# Fitting a helical minibinder to an arginine-ringed face of YjbR

This site on YjbR, a protein from Amycolatopsis, posed a problem of mixed chemistry. Its β-strands offered small polar and aliphatic side chains beside a loop phenylalanine, and around them stood arginines, which are long, charged and costly to strip of water. A 64-residue helical minibinder had to accommodate both surfaces.

Target sequence: MTDLEDLREIVLTLPATTEGTHFRRPAYLVDRRSFVGVQDDGRVSLTMAADQVAGVVAEDPAALAEVRRGDTPVGVTVELAKVDRARLAELVELSWRSKAPRRLLADREAGRRAGCGRAERRAR

Starting binder: QYITEDDIDAIFDELEEEYDPEEQAYAKRMIREMLRKGGKGGISEEDLLDVIEYAVFQYALANQ

A model of the two together, with the target as the first chain:
């Protein structure tokens, strides 16, 4: 399955993404906004758009759990040992999109429009 | 520029409607701790929003 090195490799392929630290633990930021954190227990936290959280958790409830602010989902935790690299890459992409500035998101959406992007689907 | 420990209450007064009192208390404590342990001049104004959002996310996670 995956480990922290797999996570690092995947995250650092994304546009404008950098490695940092929060409270002496690795964190990953797009531009200057963190979207990935590493927890003391080895779980990884990913910020995520509220409308996506329930769906990704339902697909893999043994590996993923919701993080909520009151009634609003704000992200997920991931047990890296329970997901494969392809799945981790998908989750990381969703997380990046939750924090990426609008111009980078628009650029990425435009590049994906020929292949049926998320924004194109929503516009229907 | 960089924020100091003295700035924290004023910052959260400006944000009082965005975070509930428990979230604010937790985030303030985390930021003060970060400022005390930070070796390179603290938290820049540019990074402040990220640090606050991170702290509030950590609070949410701790209370699941």
């Amino acid at each position: 399955m995956t480990d922290l090195e797999d996570l690092r490799e995947i995250v650092l392929t994304l546009p404008a993404t950098t490695e940092g630290t929060h409270f002496r633990r690795p964190a990953y930021l797009v531009d200057r906004r963190s979207f990935v954190g590493v927890q003391d227990d080895g779980r990884v936290s990913l910020t995520m758009a509220a409308d996506q959280v329930a769906g990704v958790v339902a697909e893999d409830p043994a590996a993923l759990a919701e993080v909520r602010r009151g009634d609003t989902p704000v992200g997920v935790t991931v047990e890296l040992a329970k997901v494969d690299r392809a799945r981790l890459a998908e989750l990381v992409e969703l997380s990046w999109r939750s924090k990426a500035p609008r111009r980078l998101l628009a650029d990425r959406e435009a590049g994906r429009r020929a292949g049926c992007g998320r924004a194109e689907r929503r516009a229907r | 520029q960089y924020i100091t420990e003295d700035d924290i209450d004023a910052i959260f007064d400006e944000l009082e409607e965005e975070y509930d009192p428990e979230e604010q208390a937790y985030a303030k404590r985390m930021i003060r701790e970060m400022l005390r342990k930070g070796g390179k001049g603290g938290i820049s104004e540019e990074d402040l929003l990220d640090v606050i959002e991170y702290a509030v996310f950590q609070y949410a996670l701790a209370n699941q």

All structures and binding outcomes here came from computation, and none was measured. Each design was compared with the parent sequence, meaning the best one up to that point.

## The Phe23 loop and Arg69 of the target

The first design, p.Met34Lys, replaced a methionine on binder helix 2 that rested against target Phe23. The calculation had no real preference between it and the parent sequence. Lysine kept that contact and hydrogen-bonded to target His22, but binder Lys37 now lay near target Arg24, and their repulsion may have offset any gain.

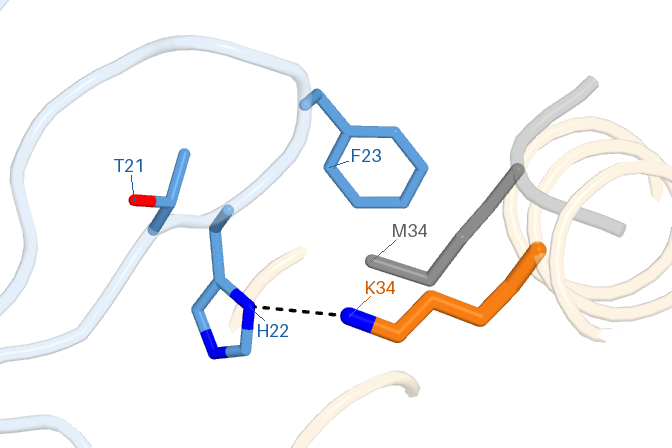
The p.Met34Lys mutation beside target Thr21, His22 and Phe23, with the old side chain gray, the new one orange and target residues blue. The close-ups each come from a single predicted structure, whose polar contacts are dashed; some don't hold up in repeat predictions, and the text doesn't count them.

In p.Glu23Met/p.Glu46Tyr/p.Gln64Glu, the two original glutamates had formed salt bridges with target Arg69 and Arg32, respectively, while Gln64 had touched target Val67 and the Arg68 backbone. This design was strongly disfavored and could not be placed reliably on the target. Losing the ion pairs was a plausible cause, though the mutations could not be separated.

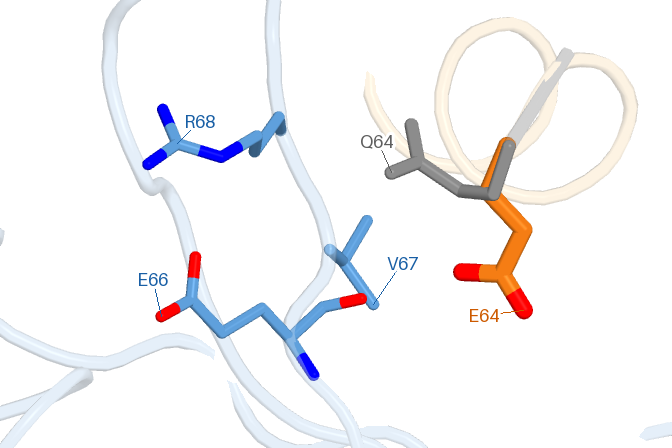
The p.Gln64Glu mutation with target Glu66, Val67 and Arg68.

On its own, p.Glu23Lys reversed the charge of the helix 2 residue paired with target Arg69. The calculation disfavored it heavily and gave no trustworthy binding mode. Presumably an anchoring attraction had become a repulsion.

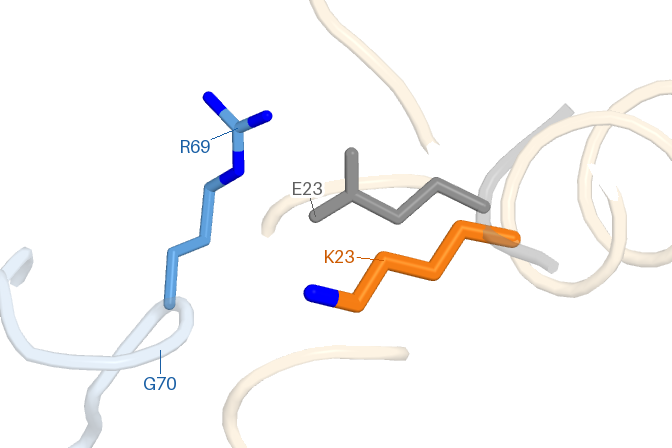
The p.Glu23Lys variant laid onto the parent pose, near target Arg69 and Gly70.

The same reversal appeared in p.Glu23Lys/p.Asp47Asn/p.Glu53Tyr. Binder Asp47 had only grazed target Arg32, whereas Glu53 had bridged target Arg33 and Lys99. Again the design was strongly disfavored, with its placement uncertain. Lys23 alone had done as much, so little could be inferred about its companions.

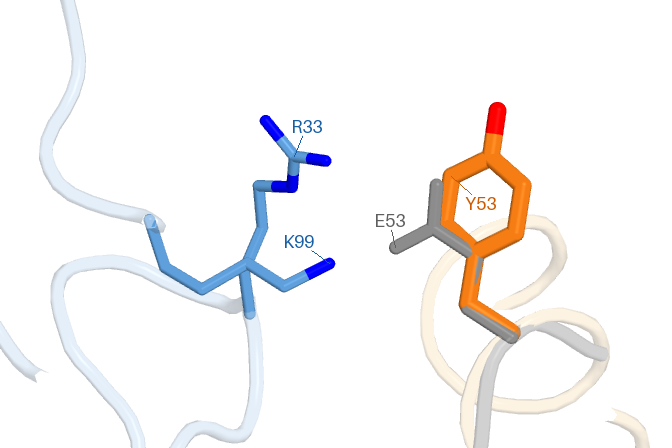
The p.Glu53Tyr mutation, superposed on the parent pose, with target Arg33 and Lys99.

Next, p.Glu18Ile/p.Glu23Lys/p.Val56Ile altered binder residues that met target Arg69 through a backbone hydrogen bond, the salt bridge and packing, respectively. It too was disfavored by a wide margin, and no dependable complex emerged. The isoleucines evidently could not compensate for the charge reversal.

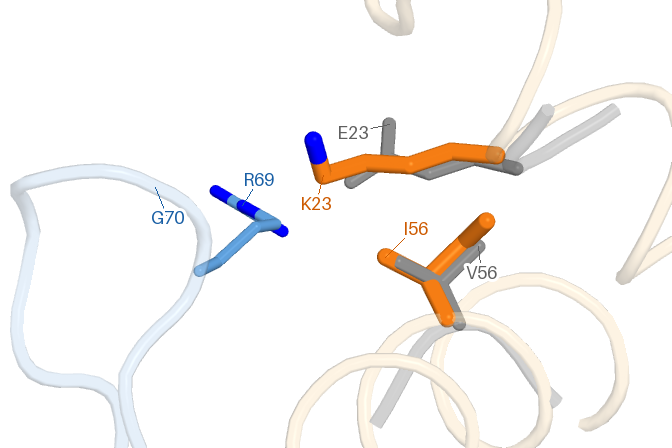
The p.Glu23Lys/p.Val56Ile mutations near target Arg69 and Gly70.

With p.Glu18Gln, helix 1 lost a charge at the residue whose backbone bonded to target Arg69. The calculation was indifferent, and the parent sequence stayed. The hydrogen bond survived, as one would expect of a main-chain interaction.

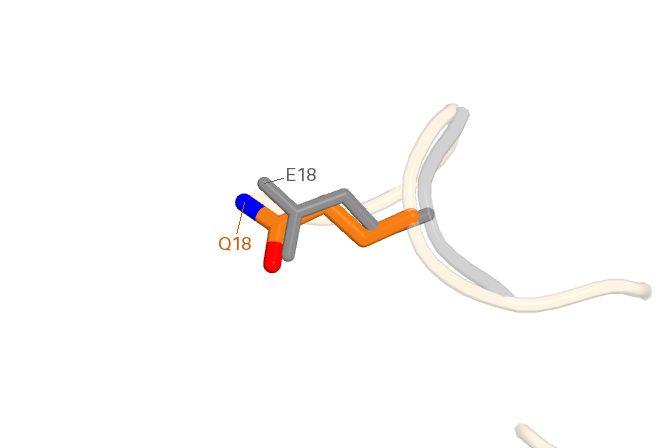
The p.Glu18Gln mutation, with no target residue close enough to draw.

## The central sheet and its flanking loops

In p.Glu18Trp/p.Phe57Ile/p.Ala60Met, the original Glu18 and Ala60 had both contacted target Arg69. Phe57, on helix 3, had lain across target Ser45, Thr47, Val67, Val74 and Gly75. The combination was sharply disfavored, leaving no credible pose. Isoleucine may have covered the sheet poorly, or the larger residues may have crowded the arginine.

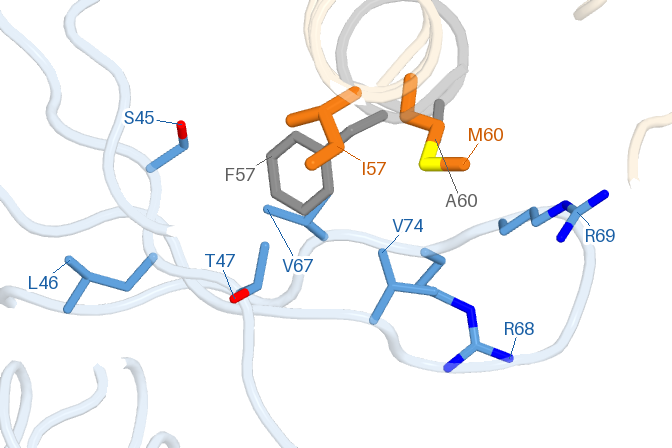
The p.Phe57Ile/p.Ala60Met mutations among target Ser45, Leu46, Thr47, Val67, Arg68, Arg69 and Val74.

The mutation p.Met34Gln returned to the methionine against target Phe23. It was favored by the calculation and became the parent sequence. Glutamine still packed on the ring, now joined by binder Ile31 and Val51, although Lys37 again approached target Arg24. A neutral, polar side chain may have let the loop settle more snugly between the helices.

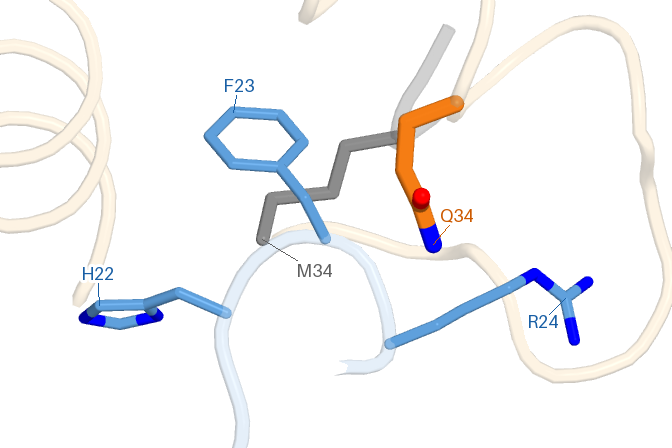
The p.Met34Gln mutation beside target His22, Phe23 and Arg24.

Near the binder's N-terminus, p.Ile3Val shortened a loop residue with no persistent target contact. It was neither favored nor disfavored, and was not kept. Valine likewise stayed clear of the interface.

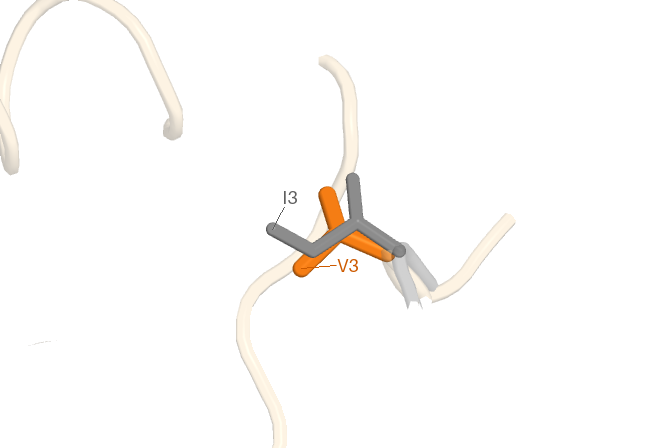
The p.Ile3Val mutation, with no target residue near enough to show.

Then came p.Lys37Asp/p.Ser44Glu/p.Tyr54Trp. Binder Lys37 had pressed against the like-charged target Arg24, Ser44 had made no lasting contact, and Tyr54 had packed on target His22 and Phe23. The calculation favored this design, and all three mutations were carried forward. Asp37 and Glu44 formed salt bridges with target Arg24 and Arg32, respectively. Trp54 kept the tyrosine's contacts and spread over target Ser34, Phe35, Val36, Gly37 and Thr47, while binder Asp50 lost its bond to target His22. Better charge matching and broader packing could each have contributed.

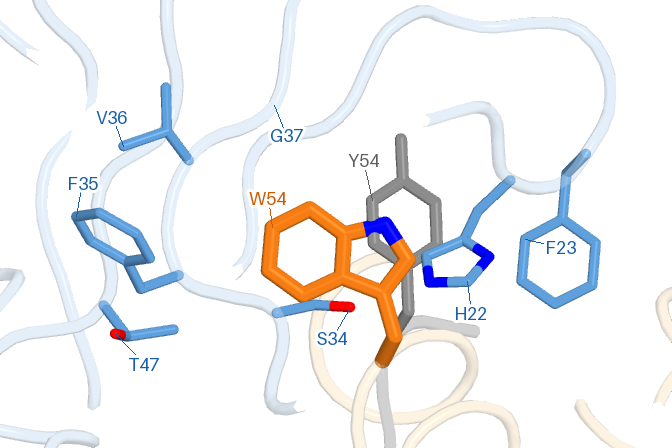
The p.Tyr54Trp mutation against target His22, Phe23, Ser34, Phe35, Val36, Gly37 and Thr47.

In p.Glu18Gln/p.Asp50Asn/p.Leu61Val, the backbone of Glu18 had bonded to target Arg69, Asp50 had packed on target Arg33 and Ser34 and hydrogen-bonded to the latter, and Leu61 had touched target Val67 and Thr77. This set was favored and became the new parent sequence. Gln18 kept its bond, Asn50 added one to the target Arg32 backbone, and Val61 packed on target Gln39 and Val67. Binder Gln58 gained a hydrogen bond to target Ser45, and Gln64 traded its earlier contacts for bonds to target Arg43 and the Glu66 backbone. Trp54 slipped off target Thr47. Since p.Glu18Gln had been neutral alone, the benefit probably arose on helix 3.

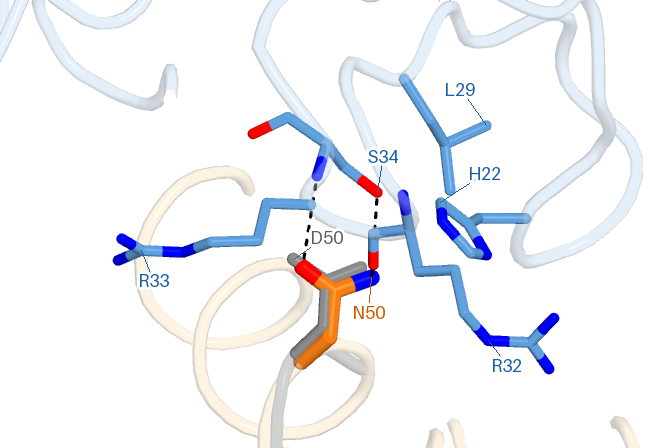
The p.Asp50Asn mutation with target His22, Leu29, Arg32, Arg33 and Ser34.

## Around the target's aromatic and basic side chains

Of the residues replaced in p.Glu33Gln/p.Val51Leu/p.Tyr59Phe, only Val51 had made steady contact, with target Phe23. The calculation rated the design level with the parent sequence, which was retained. Gln33 reached target Arg24, Leu51 added target His22, and Phe59 remained uninvolved. Binder Gln34 bonded to the target Thr21 backbone, but Tyr19 left target Arg69, so gains and losses may have balanced.

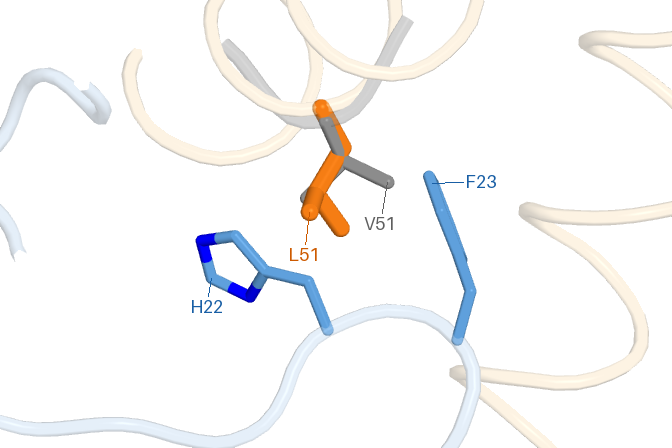
The p.Val51Leu mutation beside target His22 and Phe23.

The mutation p.Asp47Glu lengthened a helix 3 acid that by now formed a salt bridge with target Arg32. Predicted binding hardly moved, and the change was dropped. Glu47 made no steady contact, and binder Asn50 lost its bond to the target Arg32 backbone. Both interactions seemed dispensable, perhaps because binder Glu46 also served that arginine.

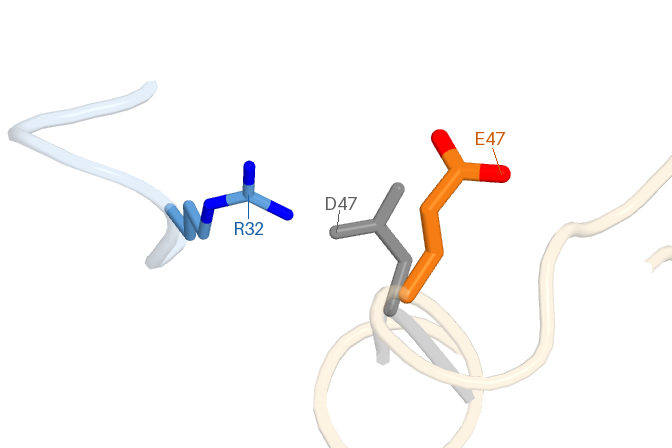
The p.Asp47Glu mutation near target Arg32.

In the parent of p.Glu44Gln/p.Trp54Glu/p.Gln58Asn, Glu44 only brushed target Arg32, Trp54 covered target His22, Phe23 and the Ser34–Gly37 strand, and Gln58 hydrogen-bonded to target Gln39 and Ser45. The design was disfavored. Gln44 stayed marginal, Glu54 bonded to target His22 but uncovered most of the strand, and Asn58 lost the glutamine's bonds. Binder Ile31 and Asn50 also shed contacts. The smaller side chains probably left the center underfilled.

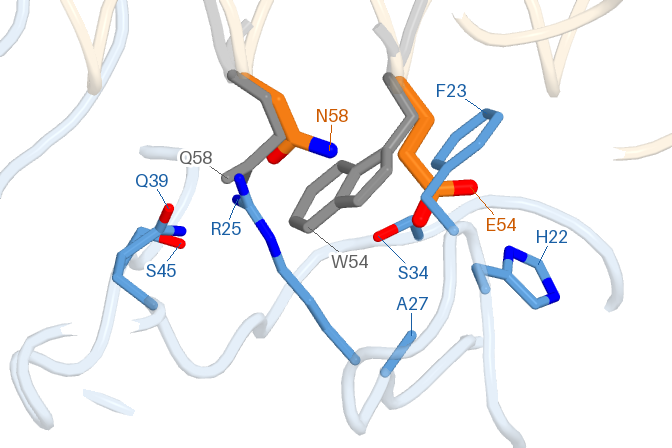
The p.Trp54Glu/p.Gln58Asn mutations among target His22, Phe23, Arg25, Ala27, Ser34, Gln39 and Ser45.

With p.Asp37Asn, the binder's partner for target Arg24 became neutral. The calculation saw little difference, so aspartate stayed. Asparagine scarcely reached the arginine, suggesting that this salt bridge had contributed little in itself.

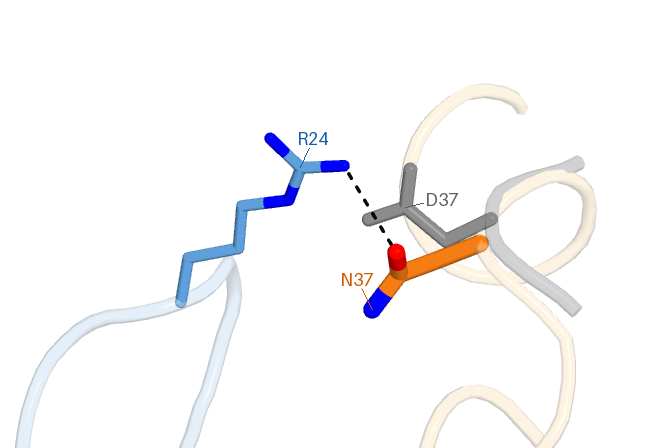
The p.Asp37Asn mutation near target Arg24.

## The sheet beneath the binder's C-terminus

In p.Met30Ile/p.Gln34Met/p.Val61Trp, the original Met30 and Gln34 had packed on target Phe23, with Gln34 also bonding to its backbone, and Val61 had met target Gln39 and Val67. The calculation strongly disfavored the design. Ile30 and Met34 still touched target Phe23, but the hydrogen bond and the packing of binder Ile31 were gone. Trp61 reached on to target Asp41 and Thr77, while binder Gln64 exchanged its bonds to target Arg43 and Glu66 for one to the Arg68 backbone. Tryptophan may have displaced the terminus, although reverting position 34 probably cost something too.

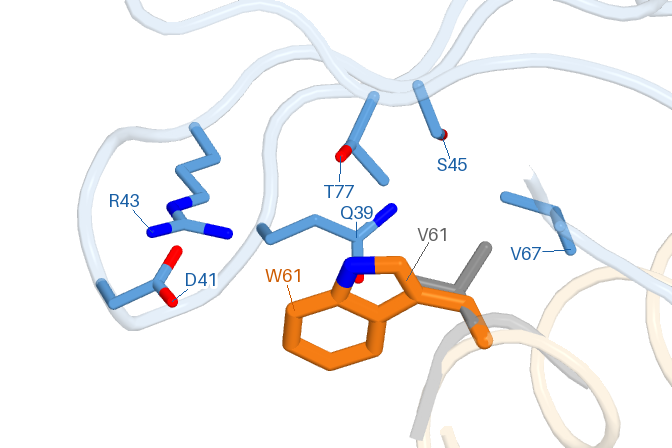
The p.Val61Trp mutation among target Gln39, Asp41, Arg43, Ser45, Val67 and Thr77.

The design p.Val51Ala/p.Gln58Asp/p.Gln64Pro replaced the valine on target Phe23 and both hydrogen-bonding glutamines near the C-terminus. Gln58 had engaged target Gln39 and Ser45, and Gln64 target Arg43, Thr77 and the Ala65 and Glu66 backbone. It was disfavored relative to the parent sequence. Ala51 hardly met the ring, and Pro64 made no stable contact. Asp58 formed a salt bridge with target Arg25, which apparently did not repay the losses.

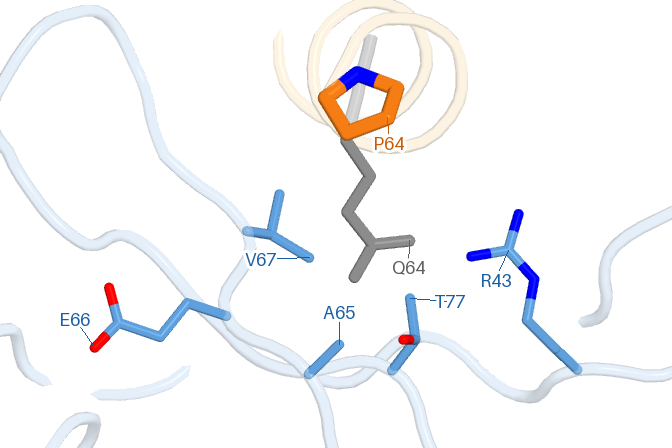
The p.Gln64Pro mutation with target Arg43, Ala65, Glu66, Val67 and Thr77.

## The assembled interface

The best design was p.Glu18Gln/p.Met34Gln/p.Lys37Asp/p.Ser44Glu/p.Asp50Asn/p.Tyr54Trp/p.Leu61Val. The calculation favored it greatly over the start and modelled its interface with confidence.

Final binder: QYITEDDIDAIFDELEEQYDPEEQAYAKRMIREQLRDGGKGGIEEEDLLNVIEWAVFQYAVANQ

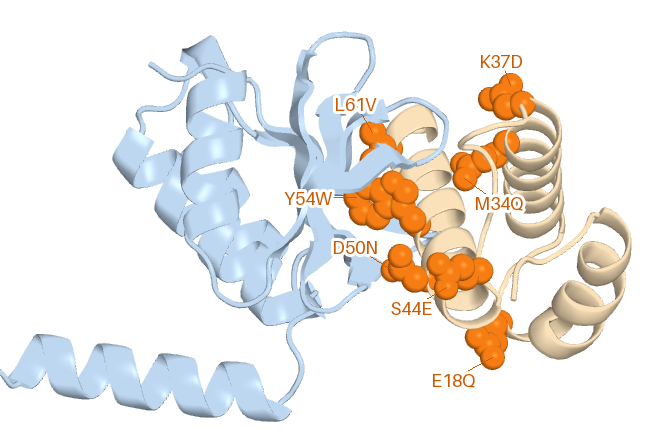
The final complex, with the target pale blue, the binder pale orange and side chains differing from the start as orange spheres.

The predictions favored an acid at binder position 23, facing target Arg69, and every design lacking it lost a reliable pose. Binder Glu46 and Glu53 also paired with the basic rim, whereas the salt bridges from positions 37 and 47 appeared optional. Around target Phe23, the preferred arrangement was Gln34, supported by nonpolar Met30, Ile31 and Val51.

Over the sheet, the favored designs carried large aromatics at binder positions 54 and 57, a compact valine at 61, and hydrogen-bonding amides at 50, 58 and 64, though these preferences rested on combined mutations. The predictions argued most clearly against a positive charge at 23, and more tentatively against shrinking the aromatics, shortening the glutamines at 58 and 64, or putting tryptophan at 61.